Side-chain replacements in a minibinder against coenzyme PQQ synthesis protein D

The target is coenzyme PQQ synthesis protein D from Pseudomonadota.

Target sequence: MPSRVARRTRRVTAHHRRTQKGRHAMMPMPADAGPSARPRLSQLFRLHWEPGERVYVLRYPQGMVKLNPSAGEILSRCDGTRELDEIIDELEALFGASGLAPDVYRFIDHARQRGWLD

Starting binder: PVELEVEFDGDSLRAVVRDGREYATVYINSAGFFAEEASENPRLAREADEVIRIYRERIRRRRRRRR

Predicted starting complex, target first:
Amino acid sequence: MPSRVARRTRRVTAHHRRTQKGRHAMMPMPADAGPSARPRLSQLFRLHWEPGERVYVLRYPQGMVKLNPSAGEILSRCDGTRELDEIIDELEALFGASGLAPDVYRFIDHARQRGWLD
Amino acid sequence: PVELEVEFDGDSLRAVVRDGREYATVYINSAGFFAEEASENPRLAREADEVIRIYRERIRRRRRRRR
């Protein structure tokens, strides 16, 4: 079972996953990354709001990612100037909600894994 | 046929849909954050949409049980 790619249908997951080695969370060391990095959308992607369909779309040369408004609002703040906690605070204010941190962290982790963020 | 691999992390779903060497991913969580990588392959796009529909149905059933 060499891969940690969770082929299983649910459960677990590699809590630790992906990065088998050197898996310390900080990860890849972008020049301005710190313990709470300031995520920035990769220059390969462009984010738009599509009013008619009421979704955000993240475009790149081979395709696109369709995002609902909440997910797009996260990425629209990933411009390299905000730490994750600042992004979370802005989203909680925007949506009138609390307790979004775990979901935002998981979404950002997913976005990094997919290569949408630097 | 398209293959589907699904992983849950808490109430978040991450899925990979594959057709041969091409694939797409879907991410959804209960807070309503959703992303779907659209592929130029229409079979992948269609199956990714189906994953979203199934997840929404699961969440709707869970809320109904909590009345």

All structures and binding outcomes here are computed predictions, and none has been measured.

The first candidate is Y27F/E36Q/E50R. Binder Tyr27 lies against the target's Arg106, Phe107 and His110, Glu36 pairs its backbone and its charge with target Lys66, and Glu50 has no lasting target contact. The combination is predicted to boost binding greatly and becomes the running best. In a shifted pose, Phe27 keeps the same neighbours, Gln36 keeps only the backbone hydrogen bond, and Arg50 stays out of contact. Losing the hydroxyl may suit a partly nonpolar site, but no single replacement can be credited.

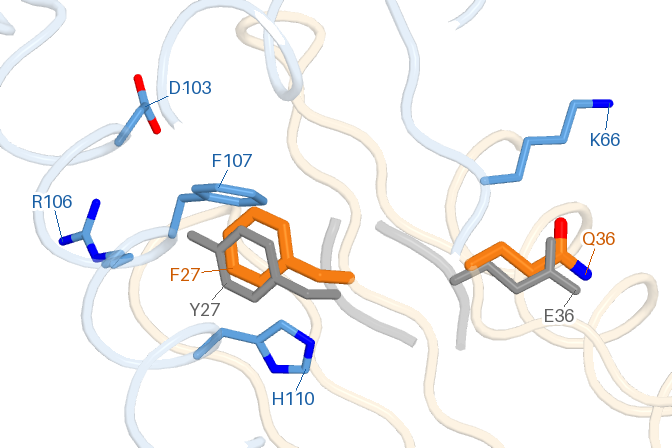
Y27F and E36Q by target Lys66, Arg106, Phe107 and His110, with old side chains gray, new ones orange and target residues blue. Only one of the repeated predictions is pictured each time, with dashes for its possible hydrogen bonds; the text goes by what most predictions agree on, which may be fewer bonds.

R62F changes a residue in the binder's helix that makes no regular contact with the target. By the model, this candidate is far less likely to bind. Phe62 makes none either, but the pose shifts and binder Asp9 and Ser12 lose contacts with target Arg106. The effect is presumably indirect.

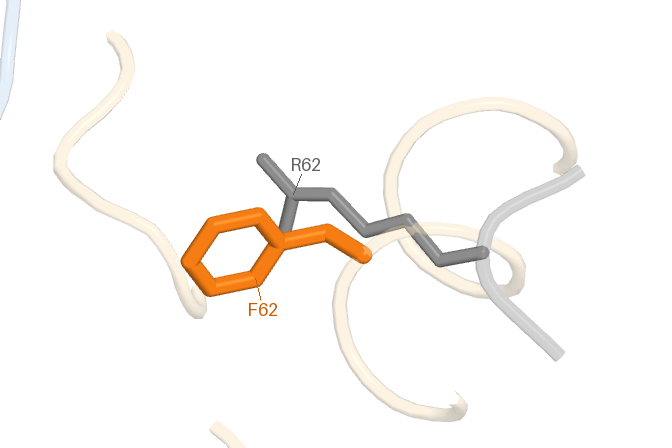
R62F, with no target residue near enough to draw.

A38M lengthens a binder loop residue that rests on target Met64 and shares backbone hydrogen bonding with it. The replacement is predicted to be advantageous and joins the running best. Met38 keeps those interactions and also reaches target Lys66, probably because its flexible, nonpolar chain covers more surface. As the pose adjusts, binder Phe33 and Ala35 gain packing on target Ala71 and Leu67, respectively.

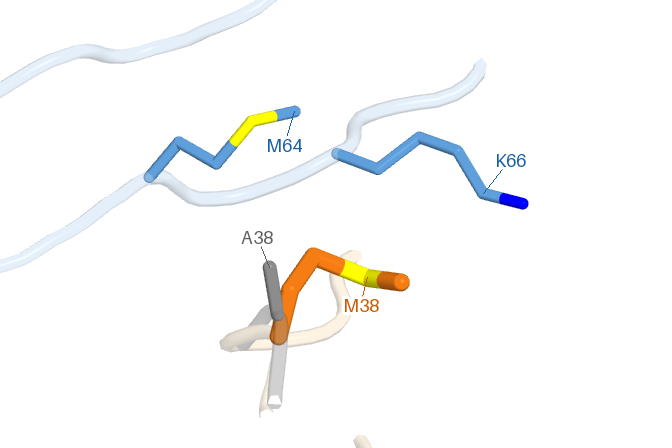
A38M beside target Met64 and Lys66.

In F8L/F27N/Q36Y, binder Phe8 starts with no persistent target contact, Phe27 sits on the target's Arg106, Phe107 and His110, and Gln36 bonds to the backbone of target Lys66. Predicted binding is sharply diminished, and the model cannot place the binder reliably. Trading the ring at 27 for a small polar group is a plausible cause, though the other replacements may contribute.

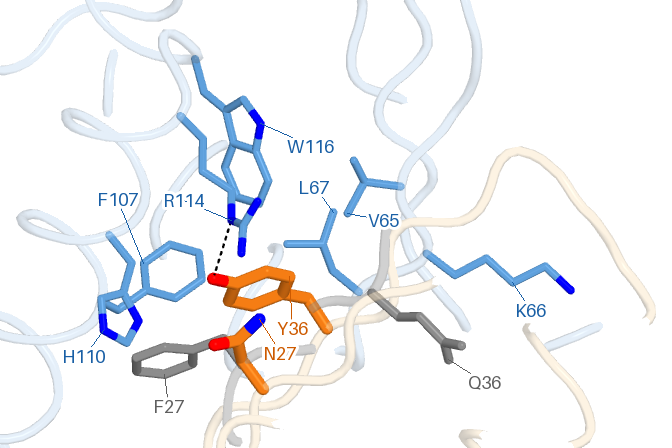
Q36Y and F27N among target Lys66, Phe107, His110 and Trp116.

I28V trims a binder strand residue that does not engage the target. It is predicted to be damaging. Val28 is also out of contact, while binder Glu37 loses its hydrogen bond to target Trp116 and binder Tyr23 and Thr25 settle against target Arg114. The missing methyl group may have helped support the binder's sheet.

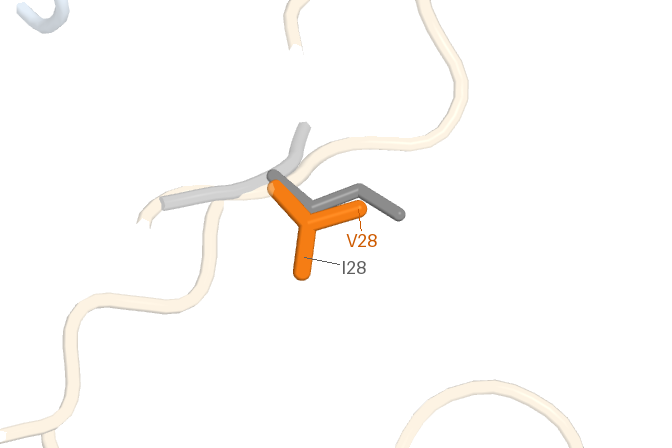
I28V, with no target residue close enough to show.

A35L enlarges binder Ala35, which nestles against target Leu67 and Trp116. The model makes binding much less likely. The binder adopts a different pose, with Leu35 against the target's Ser70, Ala71, Ile74, Asp103 and Phe107, largely the patch that binder Phe33 had occupied. The original site seems too tight for leucine.

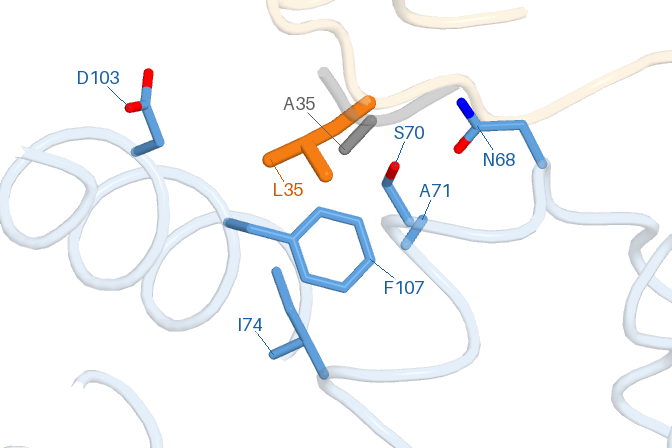
A35L with target Ser70, Ala71, Ile74, Asp103 and Phe107.

E5R reverses the charge of binder Glu5, which leans on target Arg11. The replacement is predicted to be tolerated, with no real gain, so the running best stays. Arg5 has no stable target contact in the shifted pose, suggesting that this interaction contributes little.

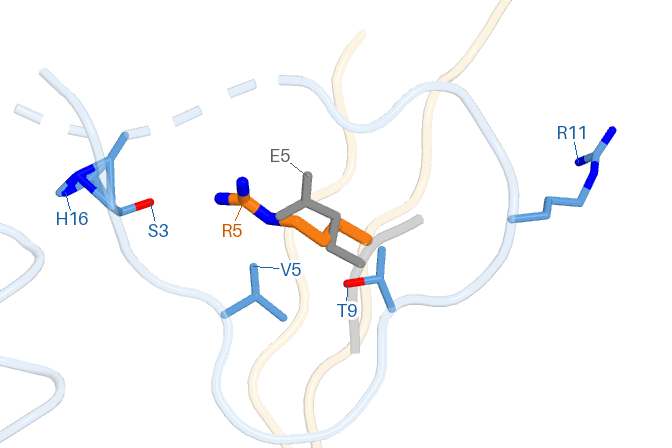
E5R near target Thr9, Arg11 and His16.

F34G removes the side chain of binder Phe34, which covers target Asn68 while its backbone hydrogen-bonds to that residue. This is predicted to be severely damaging. Gly34 keeps the hydrogen bonds but not the packing, and nearby contacts with target Leu67 and Trp116 are lost. Glycine probably both uncovers Asn68 and loosens the binder's strand.

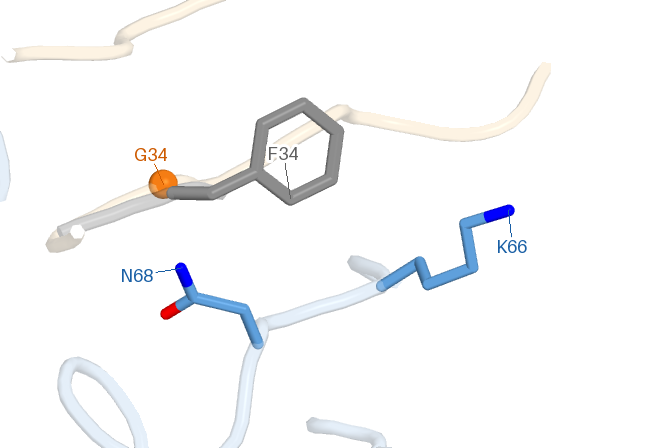
F34G beside target Lys66 and Asn68.

E37K alters binder Glu37, which forms a salt bridge with target Arg114, hydrogen-bonds to Trp116 and lies against Val65 and Trp116. The candidate is far less likely to bind in the model, which finds no dependable pose. Lysine would put a positive charge beside the arginine, probably turning attraction into repulsion.

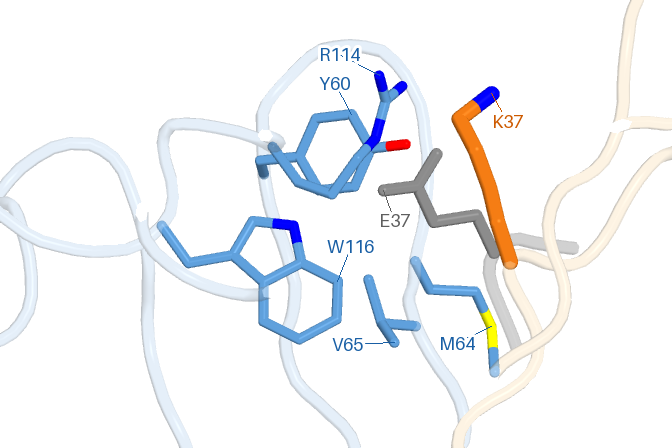
E37K near target Val65, Arg114 and Trp116.

D9N neutralizes binder Asp9, which meets target Arg106 through packing, a backbone hydrogen bond and a salt bridge. Predicted binding is essentially unchanged, and the replacement is not carried forward. Asn9 gives up the salt bridge but keeps the rest, so the charge appears dispensable here.

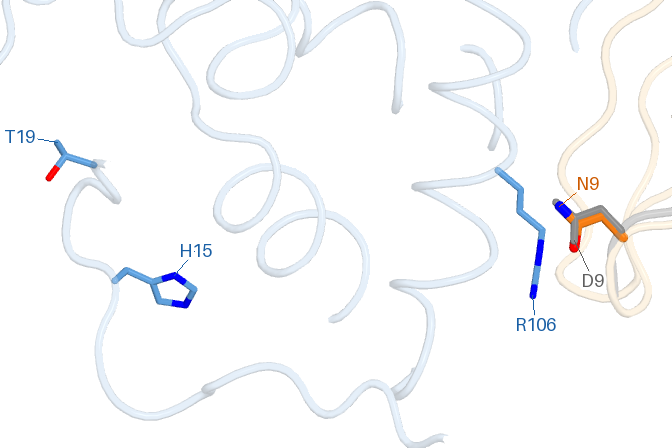
D9N with target His15, Thr19 and Arg106.

L4V/F8E/F27W changes binder Leu4 and Phe8, neither in regular contact with the target, and Phe27 on the target's Arg106, Phe107 and His110. Together they are predicted to diminish binding strongly. Trp27 has the same partners, but the pose moves and binder Asn29 and Ala31 no longer lie against target Asp103. The larger ring may crowd the site, or the other replacements may disturb the binder's fold.

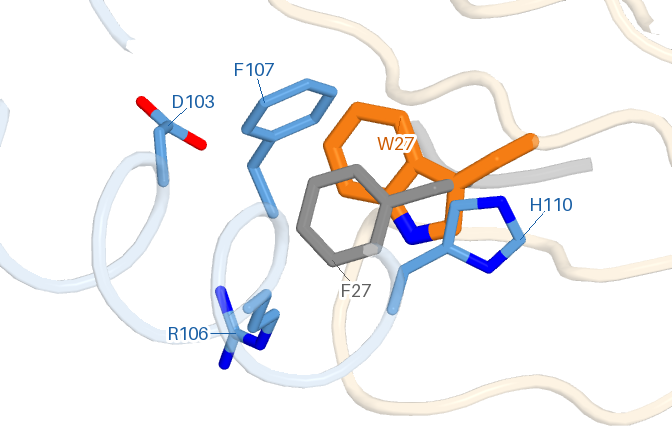
F27W by target Asp103, Arg106, Phe107 and His110.

E37H puts an imidazole in place of the binder carboxylate that engages target Arg114 and Trp116. It is predicted to be very damaging, and no reliable complex emerges. Histidine is mostly neutral, which suggests that losing the acid is costly even without a full charge reversal.

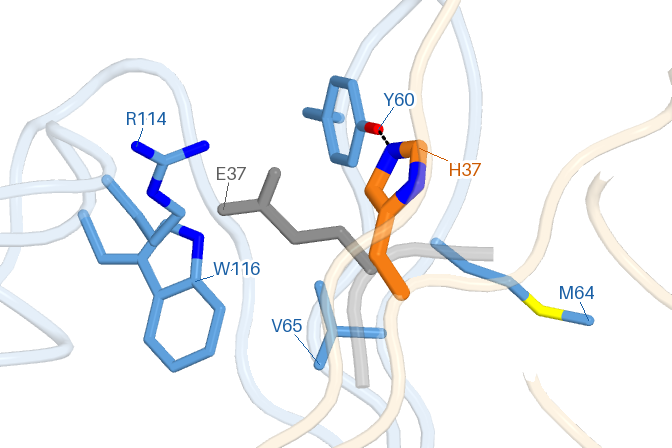
E37H near target Val65, Arg114 and Trp116.

F27V takes away the binder ring that lies across target Arg106, Phe107 and His110. Modelled binding becomes far less likely, with no convincing placement of the binder. Valine suits a strand and is nonpolar, but is probably too short to span these residues.

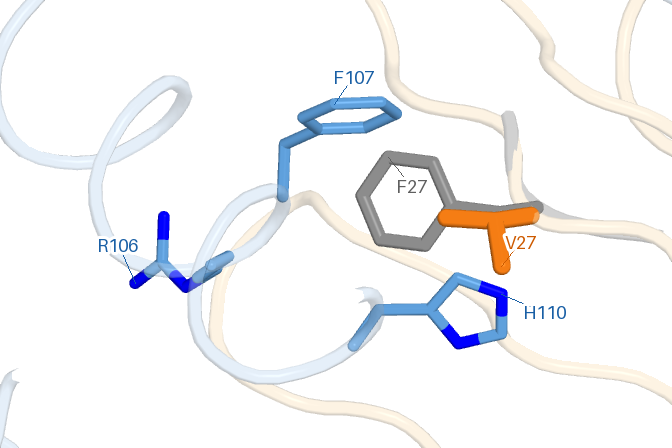
F27V facing target Arg106, Phe107 and His110.

Q36F/E37D/R50E changes binder Gln36, backbone-paired with target Lys66, Glu37, salt-bridged to target Arg114, and Arg50, which is out of contact. The set is predicted to diminish binding heavily and leaves the pose uncertain. Aspartate keeps the charge but may lack the reach, although its effect cannot be separated from the others.

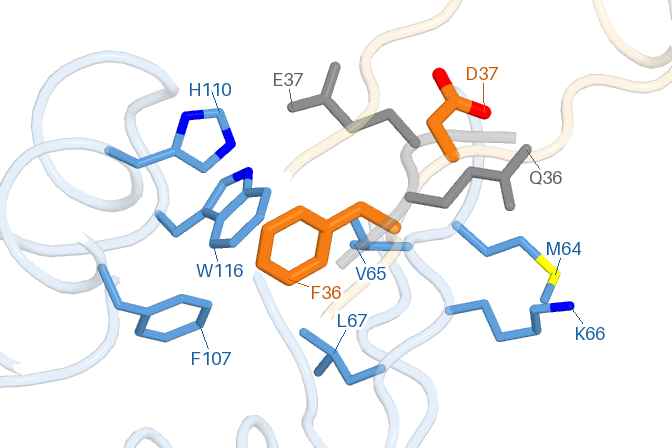
E37D and Q36F among target Val65, Lys66, Leu67 and Trp116.

F34N swaps the binder ring over target Asn68 for an amide. Binding is predicted to diminish, though less than with glycine. Asn34 keeps both the hydrogen bonds and some packing, but the shifted pose brings binder Asp11 near the like charge of target Asp103. A small polar side chain seems only a partial substitute for the ring.

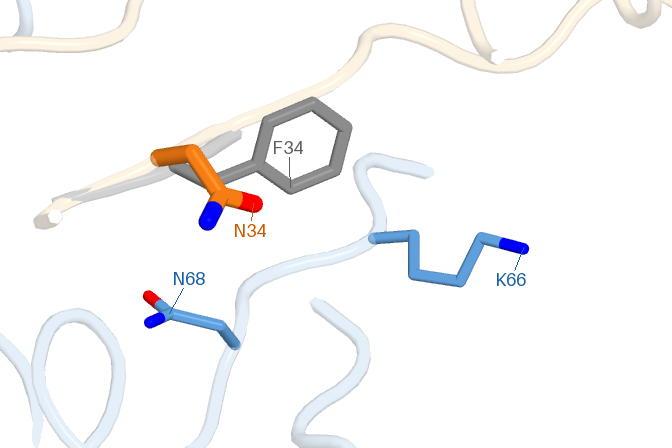
F34N beside target Lys66 and Asn68.

E5D/E7Y/E37V replaces binder Glu5, which touches target Arg11, Glu7, which has no consistent partner, and Glu37, which engages target Arg114 and Trp116. By the model, binding is much less likely, and no pose can be trusted. Given the single replacements at 5 and 37, loss of the Glu37 carboxylate is the leading suspect, though it is not isolated here.

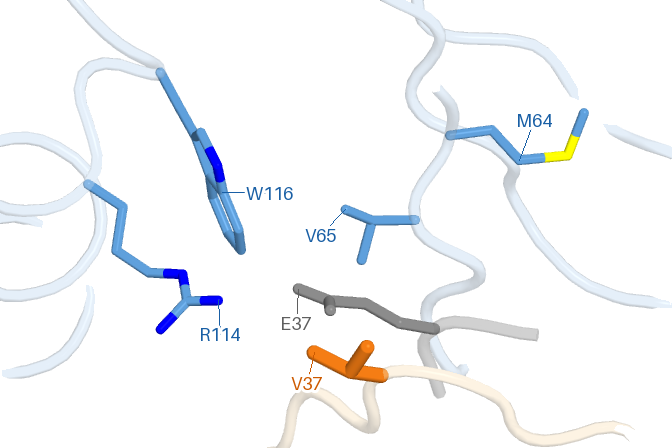
E37V near target Val65, Arg114 and Trp116.

L44I moves the branch point of a binder helix residue that has no sustained target contact. It is predicted to boost binding and enters the running best. Ile44 remains out of contact, binder Thr25 returns to target Arg114, and binder Glu37 keeps its salt bridge while letting go of target Val65 and Trp116. These contacts do not clearly explain the gain.

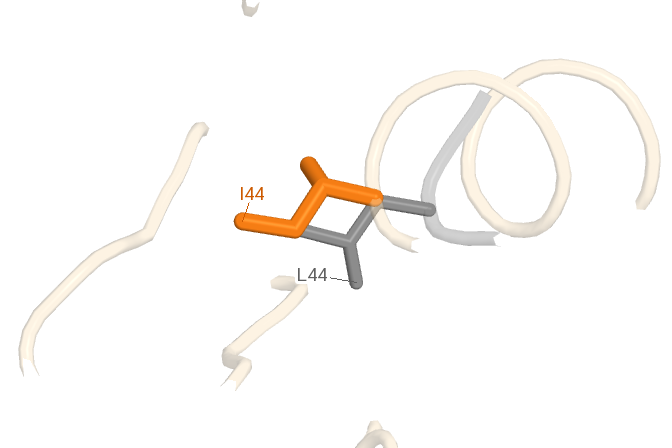
L44I, with no target residue within drawing range.

V51A shrinks another binder helix residue that does not meet the target. The model rates this candidate less likely to bind. Ala51 makes no contact, and in the shifted pose binder Arg14 slips off target His110 while binder Glu37 again touches target Trp116. Weaker packing within the binder is one possible reason.

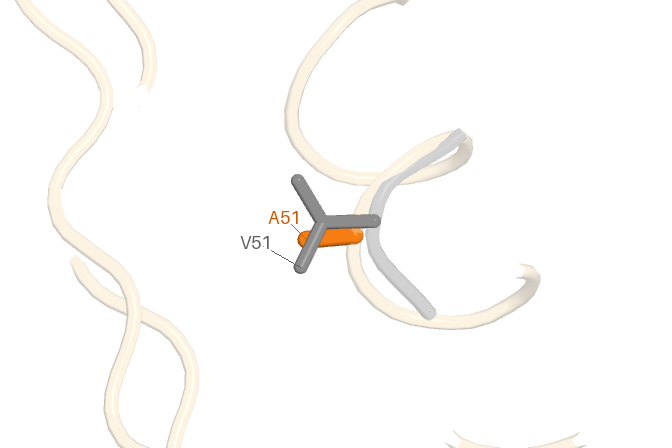
V51A, with no target residue near enough to appear.

The overall best carries Y27F/E36Q/A38M/L44I/E50R and is predicted to be far more likely to bind than the starting design.

Final binder: PVELEVEFDGDSLRAVVRDGREYATVFINSAGFFAQEMSENPRIAREADRVIRIYRERIRRRRRRRR

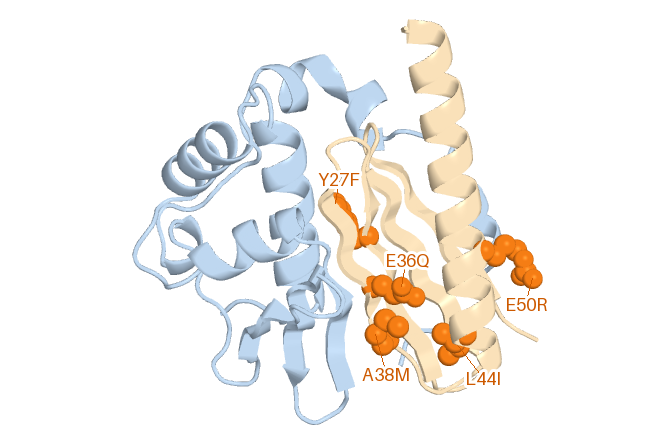
The whole final complex, with the target pale blue, the binder pale orange and side chains that differ from the start as orange spheres.

The predictions favor a binder that pairs its backbone with the target's Met64, Lys66 and Asn68 while covering the neighbouring helices. Along that binder strand they favor phenylalanine at 34 over target Asn68, a small alanine at 35 against Leu67 and Trp116, glutamate at 37 for Arg114, and a long nonpolar methionine at 38 over Met64 and Lys66. On the helices, binder position 27 does best with phenylalanine across target Arg106, Phe107 and His110. Binder Phe33, never varied, fills the patch around target Ala71, Ile74 and Val104.

Charge appears important at binder position 37 but optional at 5 and 9. The predictions argue against losing the acid at 37, a small side chain at 27 or 34, and added bulk at 35. They also discourage trimming binder Ile28 or Val51 and putting phenylalanine in place of Arg62, even though none of these residues stays in contact with the target.